The target is the UPF0102 protein EDC28_101475 from Gammaproteobacteria.

Target sequence: MLFRLFPSKTAKGRHFEQDAERWLIKQGLSAVARNVRYRGGELDLVMRDGPLWVFVEVKYRQQQGFGGAHHAISQAQQQRLWQSARRYLAQQGLNEWDCQCRFDVMIYQGNQAPLWIKGAFDA

Starting minibinder sequence: MTYPPPRVFIVRNPETDEPLVGIARPLEPVPDDAPVVRVRVTIYDRDGRVVGTLRLFYRRPRR

Folding the sequences together gives this model.
Amino acid sequence: MLFRLFPSKTAKGRHFEQDAERWLIKQGLSAVARNVRYRGGELDLVMRDGPLWVFVEVKYRQQQGFGGAHHAISQAQQQRLWQSARRYLAQQGLNEWDCQCRFDVMIYQGNQAPLWIKGAFDA
Amino acid sequence: MTYPPPRVFIVRNPETDEPLVGIARPLEPVPDDAPVVRVRVTIYDRDGRVVGTLRLFYRRPRR
Repeated sequence: MLFRLFPSKTAKGRHFEQDAERWLIKQGLSAVARNVRYRGGELDLVMRDGPLWVFVEVKYRQQQGFGGAHHAISQAQQQRLWQSARRYLAQQGLNEWDCQCRFDVMIYQGNQAPLWIKGAFDA
Repeated sequence: MTYPPPRVFIVRNPETDEPLVGIARPLEPVPDDAPVVRVRVTIYDRDGRVVGTLRLFYRRPRR
């Protein structure tokens, strides 16, 4: 008997996360983890750039409008992302005061090449 | 209350490795001591055309 599962990312969303990971590896980053889930939050990609921890939010919109507000990260979501990142580091046995970390955003719109925004927001 | 100054990002297209310019502009004026501001990051190609936007909250540098 299969149970009804909690909502999860679509296969399309997992595709863009995998694609983003491949591109970032080509840019010299190392992959650490994907889809790290906590109560109230999720980290799409966890990467390393040498000693730097890089948390990547992957945004996808199928719509082709570029002048609107089709991509957004709310204040509440940014807070949850940073809380999740700090929890992840603590679970790795790391002191957040001794770690350097950054949040990047990877943006996909329709069939266009992705856009990589390094250090898009701070804690 | 004033508009904080714009912030500039280098945005990359991994396919071409061409750097593009992203400009974060505040959406509203804020008090001088506000720690975060709501911004729109607009990303431009070489011709000045908008190729993407992202709204987020930007934490101002400490003084």

All structures and binding outcomes described here are predictions from a computer model, and none has been measured.

The first step makes two mutations in the binder, T53S and R59W, and predicted binding is reduced. Both lie on the binder's fourth strand, where T53 only grazes the target's H71, while R59 rests against the target's A123 and hydrogen bonds to its backbone. Tryptophan may be unable to reproduce that bond, but the variant has no reliable bound structure, and neither mutation can be blamed alone. The starting design remains the best design so far.

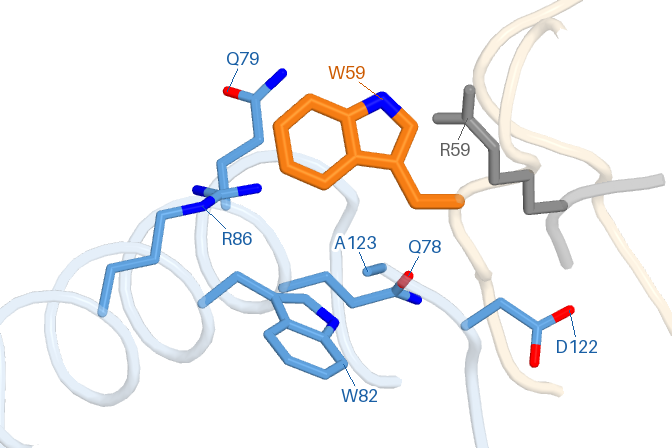
R59W is shown near target residues W82, R86, D122 and A123, with the old side chain in gray, the new one in orange and the target's residues in blue. Throughout, dashed lines are the polar contacts of just the one model drawn; the text follows the consensus of the predictions, so the two can differ.

With R55M, on the same strand, predicted binding is essentially unchanged, and the arginine stays. R55 forms backbone hydrogen bonds with the target's H71 and I73 and lies against its A72, and methionine does the same. Main-chain pairing needs no particular charge on the side chain, which probably explains the tolerance.

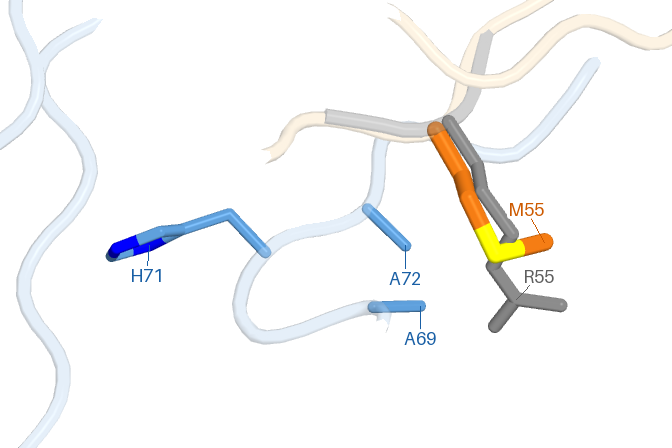
R55M is shown with target residues A69, H71 and A72.

The mutation I43T, on the binder's third strand, has a negative predicted effect. Isoleucine sits against a hydrophobic patch formed by the target's L115 and I117. The variant cannot be placed with confidence, but threonine is smaller and carries a hydroxyl, so it plausibly covers this patch less well.

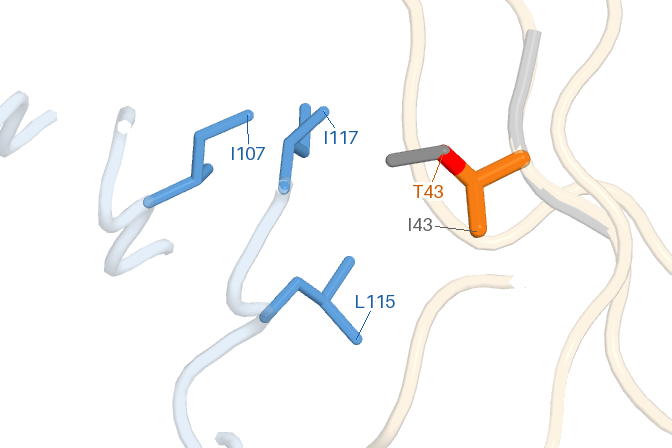
I43T is overlaid on the earlier design's pose, beside target residues I107, L115 and I117.

The next step, R55H, leaves predicted binding about where it was and is not adopted. Histidine preserves the backbone bonds to the target's H71 and I73 as well as the contact with A72. A small ring thus appears to serve here as well as a long, flexible chain.

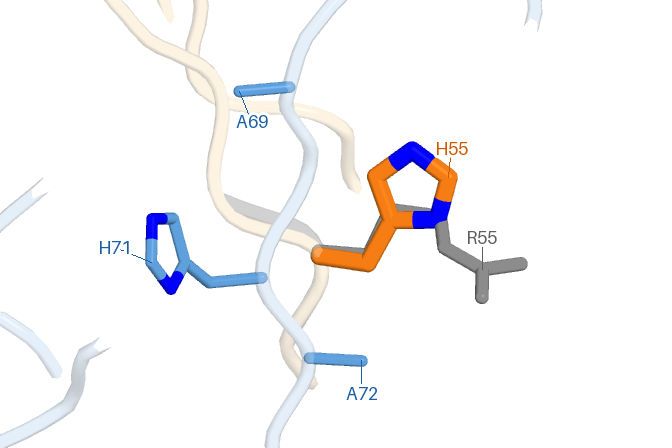
R55H appears alongside the target's A69, H71 and A72.

On the binder's first strand, R12K gives weaker predicted binding. R12 pairs its backbone with the target's W116 and also lies against that residue, whereas the contacts of the lysine variant are uncertain. Keeping the positive charge is evidently not enough. One possibility is that lysine's slender, mobile chain offers the tryptophan a poorer packing surface.

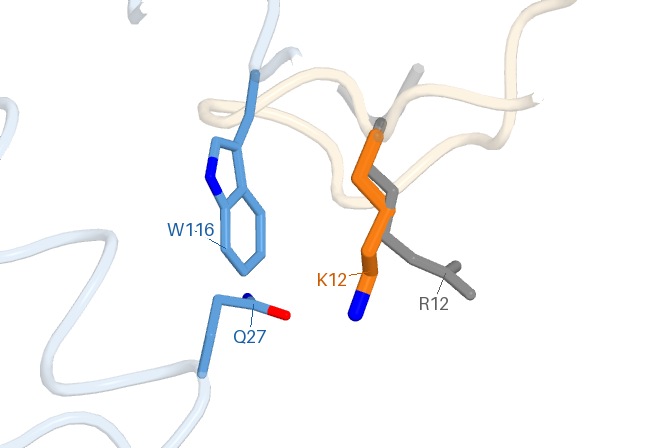
R12K is superimposed on the earlier design's pose, with the target's Q27 and W116.

Y58R, on the fourth strand, improves predicted binding. The tyrosine has no lasting contact with the target, but arginine hydrogen bonds to the backbone of the target's loop residues G119 and A120. Its long reach and hydrogen bond donors suit the free carbonyl groups that a loop can present. Its neighbors gain contacts too, binder L56 with target F121 and binder R59 with target D122. This variant becomes the best design so far, and subsequent steps carry R58.

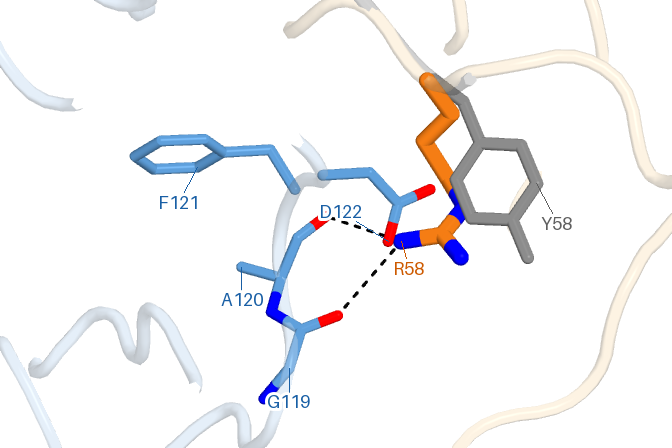
Y58R is shown with target residues G119, A120, F121 and D122.

At the adjacent position, F57H reduces predicted binding. F57 lies across the target's S74 and Q75, and its backbone hydrogen bonds to the target's Q78. Histidine could in principle keep that bond, so its smaller, more polar ring is the likelier cause, although there is no dependable structure of the variant to confirm this.

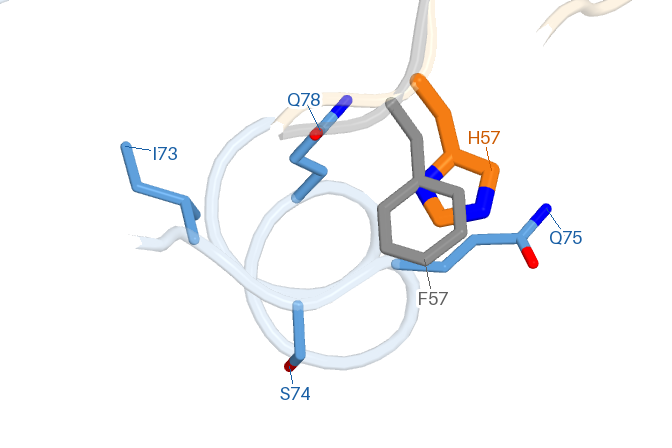
F57H is shown among the target's I73, S74, Q75 and Q78.

Predicted binding is far weaker with R55P. The backbone of R55 pairs with the target's H71 and I73, an arrangement that methionine and histidine both preserve. Proline has no amide hydrogen to donate and fits poorly in an extended strand. No convincing complex emerges, and disruption of that pairing is the natural inference.

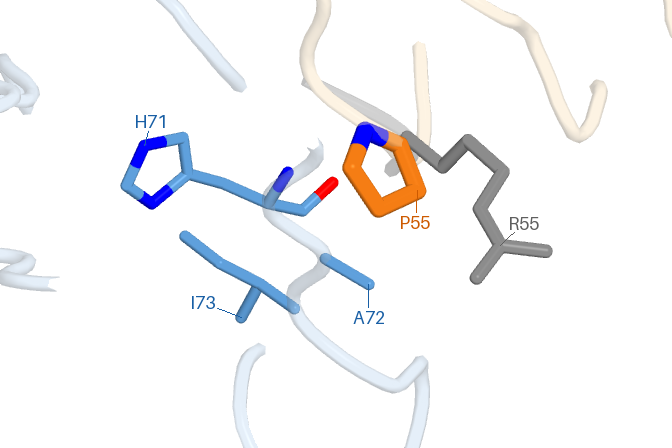
R55P is overlaid on the earlier design's pose, next to target residues H71, A72 and I73.

The predicted effect of L54A is strongly negative. This fourth-strand leucine nestles among the target's H71, A72, I73, V105, I107 and I117, bridging segments that are far apart in sequence. The variant's binding mode is unresolved, but a lone methyl group would presumably leave much of this largely hydrophobic site unfilled.

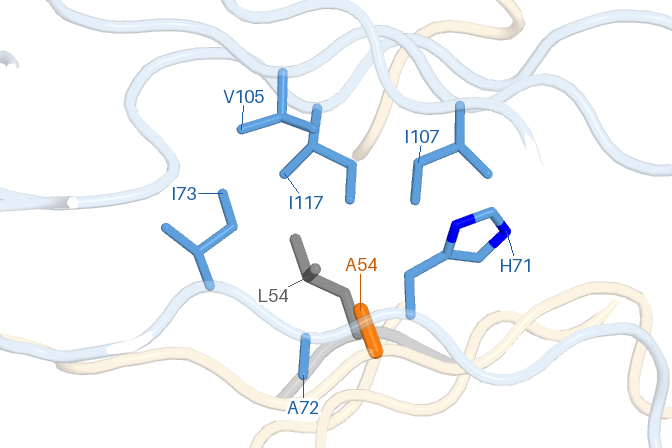
L54A is placed on the earlier design's pose, among the target's H71, I73, V105, I107 and I117.

Two residues along, L56F greatly reduces predicted binding. L56 contacts the target's A120 and F121, and no trustworthy placement is found once it becomes phenylalanine. Since both side chains are hydrophobic, the difficulty is probably one of shape, with a broad, rigid ring failing to fit where leucine does.

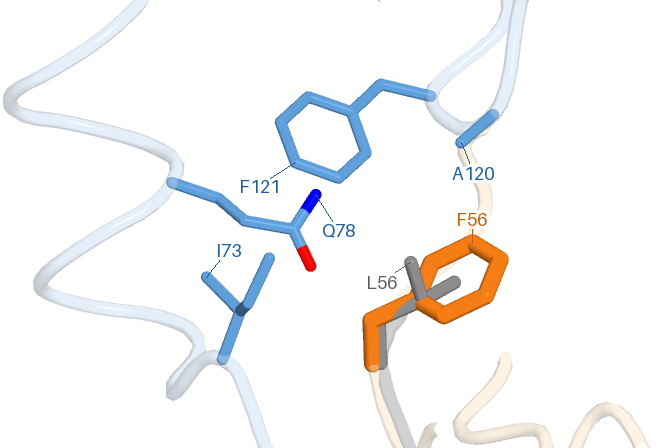
L56F is shown with target residues I73, Q78, A120 and F121.

When D17L is combined with L56F, predicted binding is again far weaker than for the best design so far. D17, on the binder's second strand, only brushes the target's Q27, while L56 meets the target's A120 and F121. The new contacts cannot be assigned. L56F alone produces a large loss, so this step says little about D17L except that it brings no rescue.

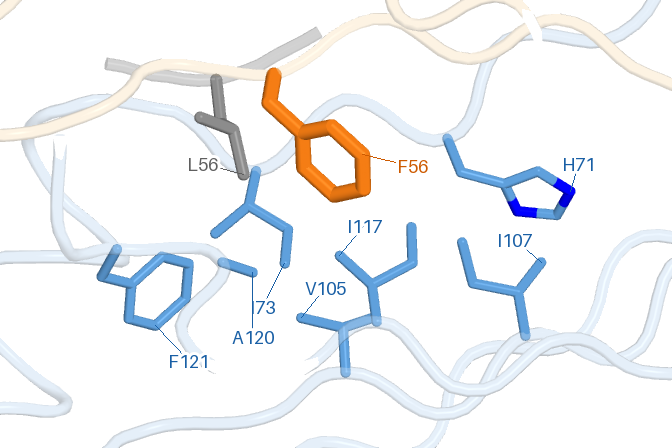
L56F in the double mutant is shown with the target's I73, V105, I117, A120 and F121.

V50L, in the binder loop just before the fourth strand, weakens predicted binding. Valine makes no persistent contact with the target, and the leucine variant yields no reliable complex. The contacts do not explain this result.

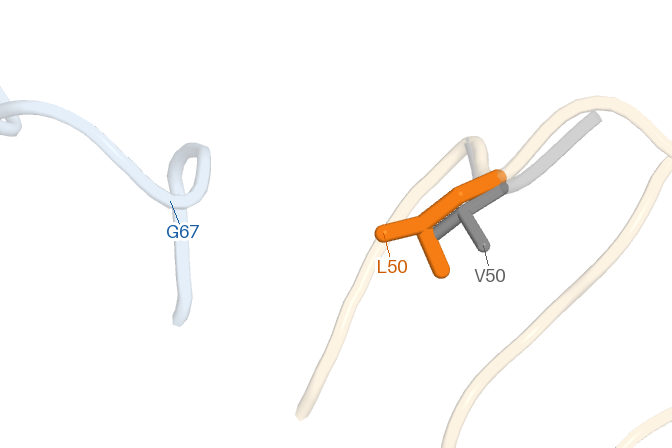
V50L is shown near the target's G67.

The mutation T53G has a large negative predicted effect. In the best design so far, T53 hydrogen bonds to the target's H70 and pairs its backbone with the target's H71. Glycine removes the hydroxyl and replaces a strand-favoring, β-branched residue with a very flexible one. Either change could loosen the pairing, though the variant's geometry remains uncertain.

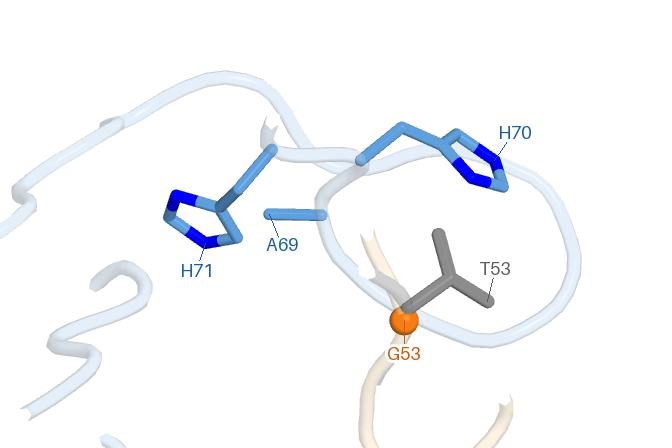
T53G is superimposed on the earlier design's pose, beside target residues A69, H70 and H71.

The next step pairs I10E with P14G, and predicted binding is much stronger. On the first strand, I10 has no stable target contact, whereas glutamate forms a salt bridge with the target's K118, lies against it and pairs with its backbone. In the following loop, P14 touches the target's W23, M106 and P114 and makes a backbone hydrogen bond to Q27. Glycine trades these for a main-chain bond with the target's P114, perhaps because it allows conformations that proline forbids.

Elsewhere, binder V51 gains backbone hydrogen bonds to the target's A69 and Q112, while binder V11, E15 and R59 lose their packing against target L115, W23 and D122, respectively. The benefit may come from charge complementarity, from more extensive backbone pairing or from both, and it cannot be divided between the mutations. Both are carried forward.

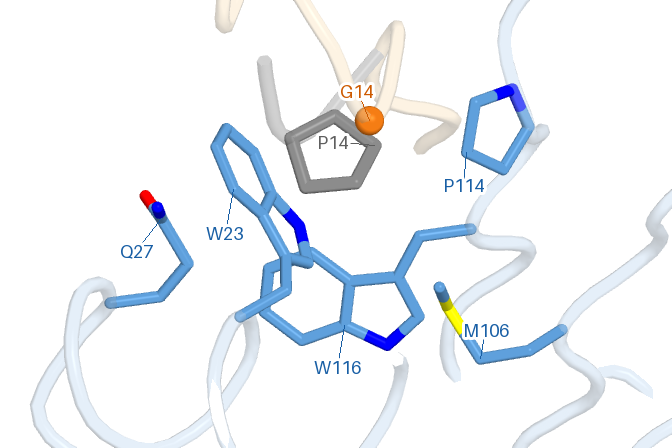
P14G is shown with target residues W23, Q27, M106, P114 and W116.

Together, D17T and V51F sharply reduce predicted binding. D17 now rests against the target's W23, a contact that threonine does not maintain. At binder position 51, phenylalanine still touches the target's L115, adds packing with Q112 and makes a backbone bond to Q109, but it gives up valine's backbone bonds to A69 and Q112. Binder E10 also loses all its interactions with target K118. New contacts from binder V11 and N13 to target L115, and from binder R59 to target D122, do not compensate. The binder seems to have shifted, though either mutation could be responsible.

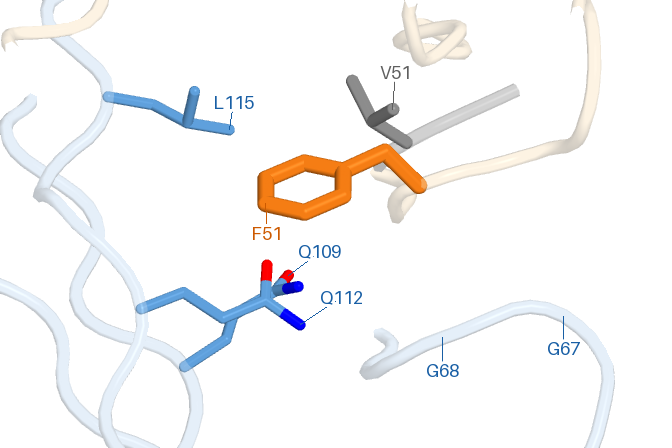
V51F is shown among the target's G67, G68, Q109, Q112 and L115.

With L54F, predicted binding is weaker. Phenylalanine reaches the same target residues as leucine, namely H71, A72, I73, V105, I107 and I117, but binder V51 loses its contact with target L115. The larger ring may nudge the strand away from its preferred position. Taken with L54A, this suggests a site sized for leucine, in which extra bulk costs less than a cavity.

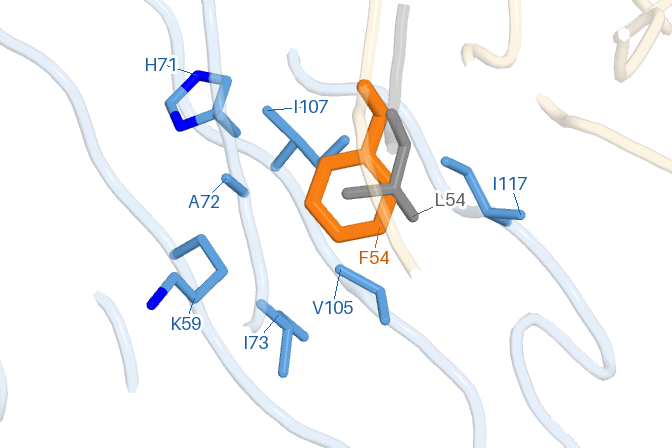
L54F is shown with target residues H71, A72, I73, V105, I107 and I117.

R55W makes predicted binding far weaker. Tryptophan retains the backbone bonds to the target's H71 and I73 and the contact with A72, and it also leans on the target's H70. Meanwhile, binder T53 loses its hydrogen bond and packing with H70, and binder V51 loses its bond to target Q112. The bulky indole appears to win its new contact at a neighbor's expense, a cost not seen with methionine or histidine.

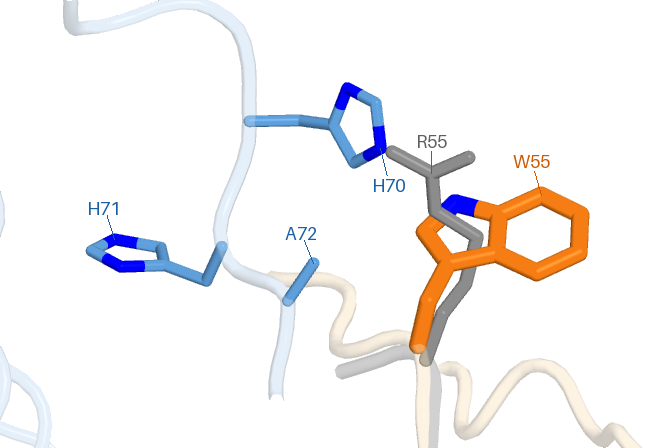
R55W appears beside the target's H70, H71 and A72.

The predicted effect of R12V is positive. Valine keeps arginine's backbone pairing and packing with the target's W116 and adds contact with the target's W23, to which binder D17 now hydrogen bonds. A compact, β-branched hydrophobic residue suits both a strand and a surface made of tryptophans. Considered alongside R12K, this suggests that packing and strand preference matter more here than charge. V12 is retained in the best design so far.

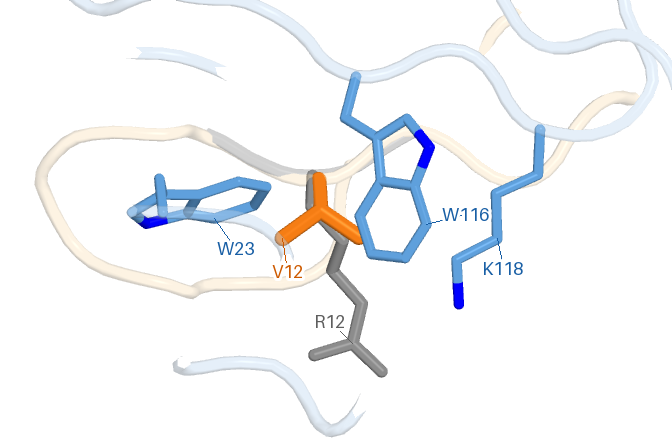
R12V is shown with target residues W23, W116 and K118.

Also on the first strand, F9L improves predicted binding and is kept. F9 lies against the target's G119 and A120, whereas leucine only skims the target segment from I117 to A120. The gains appear elsewhere, as binder L56 meets target I73 and binder R59 meets target W82. The local contacts do not account for the improvement, but removing the ring may let the fourth strand settle more closely.

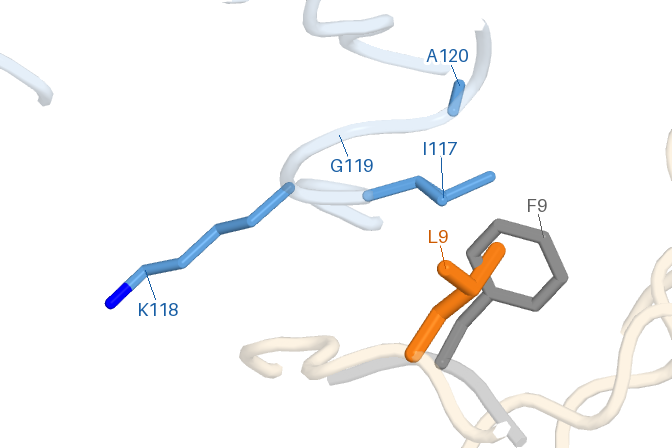
F9L is shown alongside the target's I117, K118, G119 and A120.

The best design overall carries F9L, I10E, R12V, P14G and Y58R. Its predicted binding is far stronger than that of the starting design, and its interface is modelled with confidence.

Final sequence: MTYPPPRVLEVVNGETDEPLVGIARPLEPVPDDAPVVRVRVTIYDRDGRVVGTLRLFRRRPRR

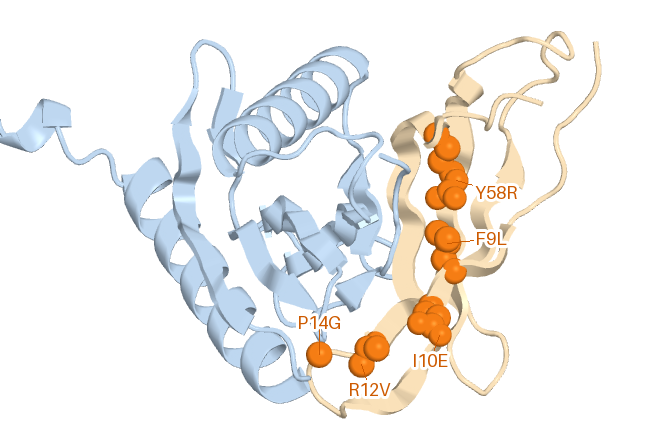
The whole final complex is shown with the target in pale blue, the binder in pale orange and the side chains that differ from the start as orange spheres.

The predictions favor a binder that pairs its backbone with two stretches of this target. Binder residues 51, 53 and 55 run along the target's A69, H71 and I73, while binder residues 10, 12 and 14 run along the target's K118, W116 and P114. Between these edges, medium-sized aliphatic side chains cover the hydrophobic surface. Binder V11 and I43 lie on target L115 and I117, binder L54 fills the site around target V105 and I107, and binder L56 meets target I73, A120 and F121.

Around this core, the favored binder residues are threonine at 53 for the target's H70, phenylalanine at 57 for its S74 and Q75, and valine at 12 for its W23 and W116. Arginine at 58 bonds to the backbone of the target's G119 and A120 and, in the final design, forms a salt bridge with its D122. Glutamate at 10, facing the target's K118, and glycine at 14 are supported as a pair, and leucine is preferred to phenylalanine at 9. Position 55 accepts arginine, methionine or histidine.

The predictions argue against residues likely to disturb the binder's paired strand, such as proline at 55 or glycine at 53, and against smaller or more polar side chains at 43, 54 and 57. They also disfavor phenylalanine at 54 or 56 and tryptophan at 55, and even the conservative choices of lysine at 12 and leucine at 50. On this target, a side chain that fits its site and leaves its neighbors' contacts intact is expected to serve better than a larger one that simply touches more surface.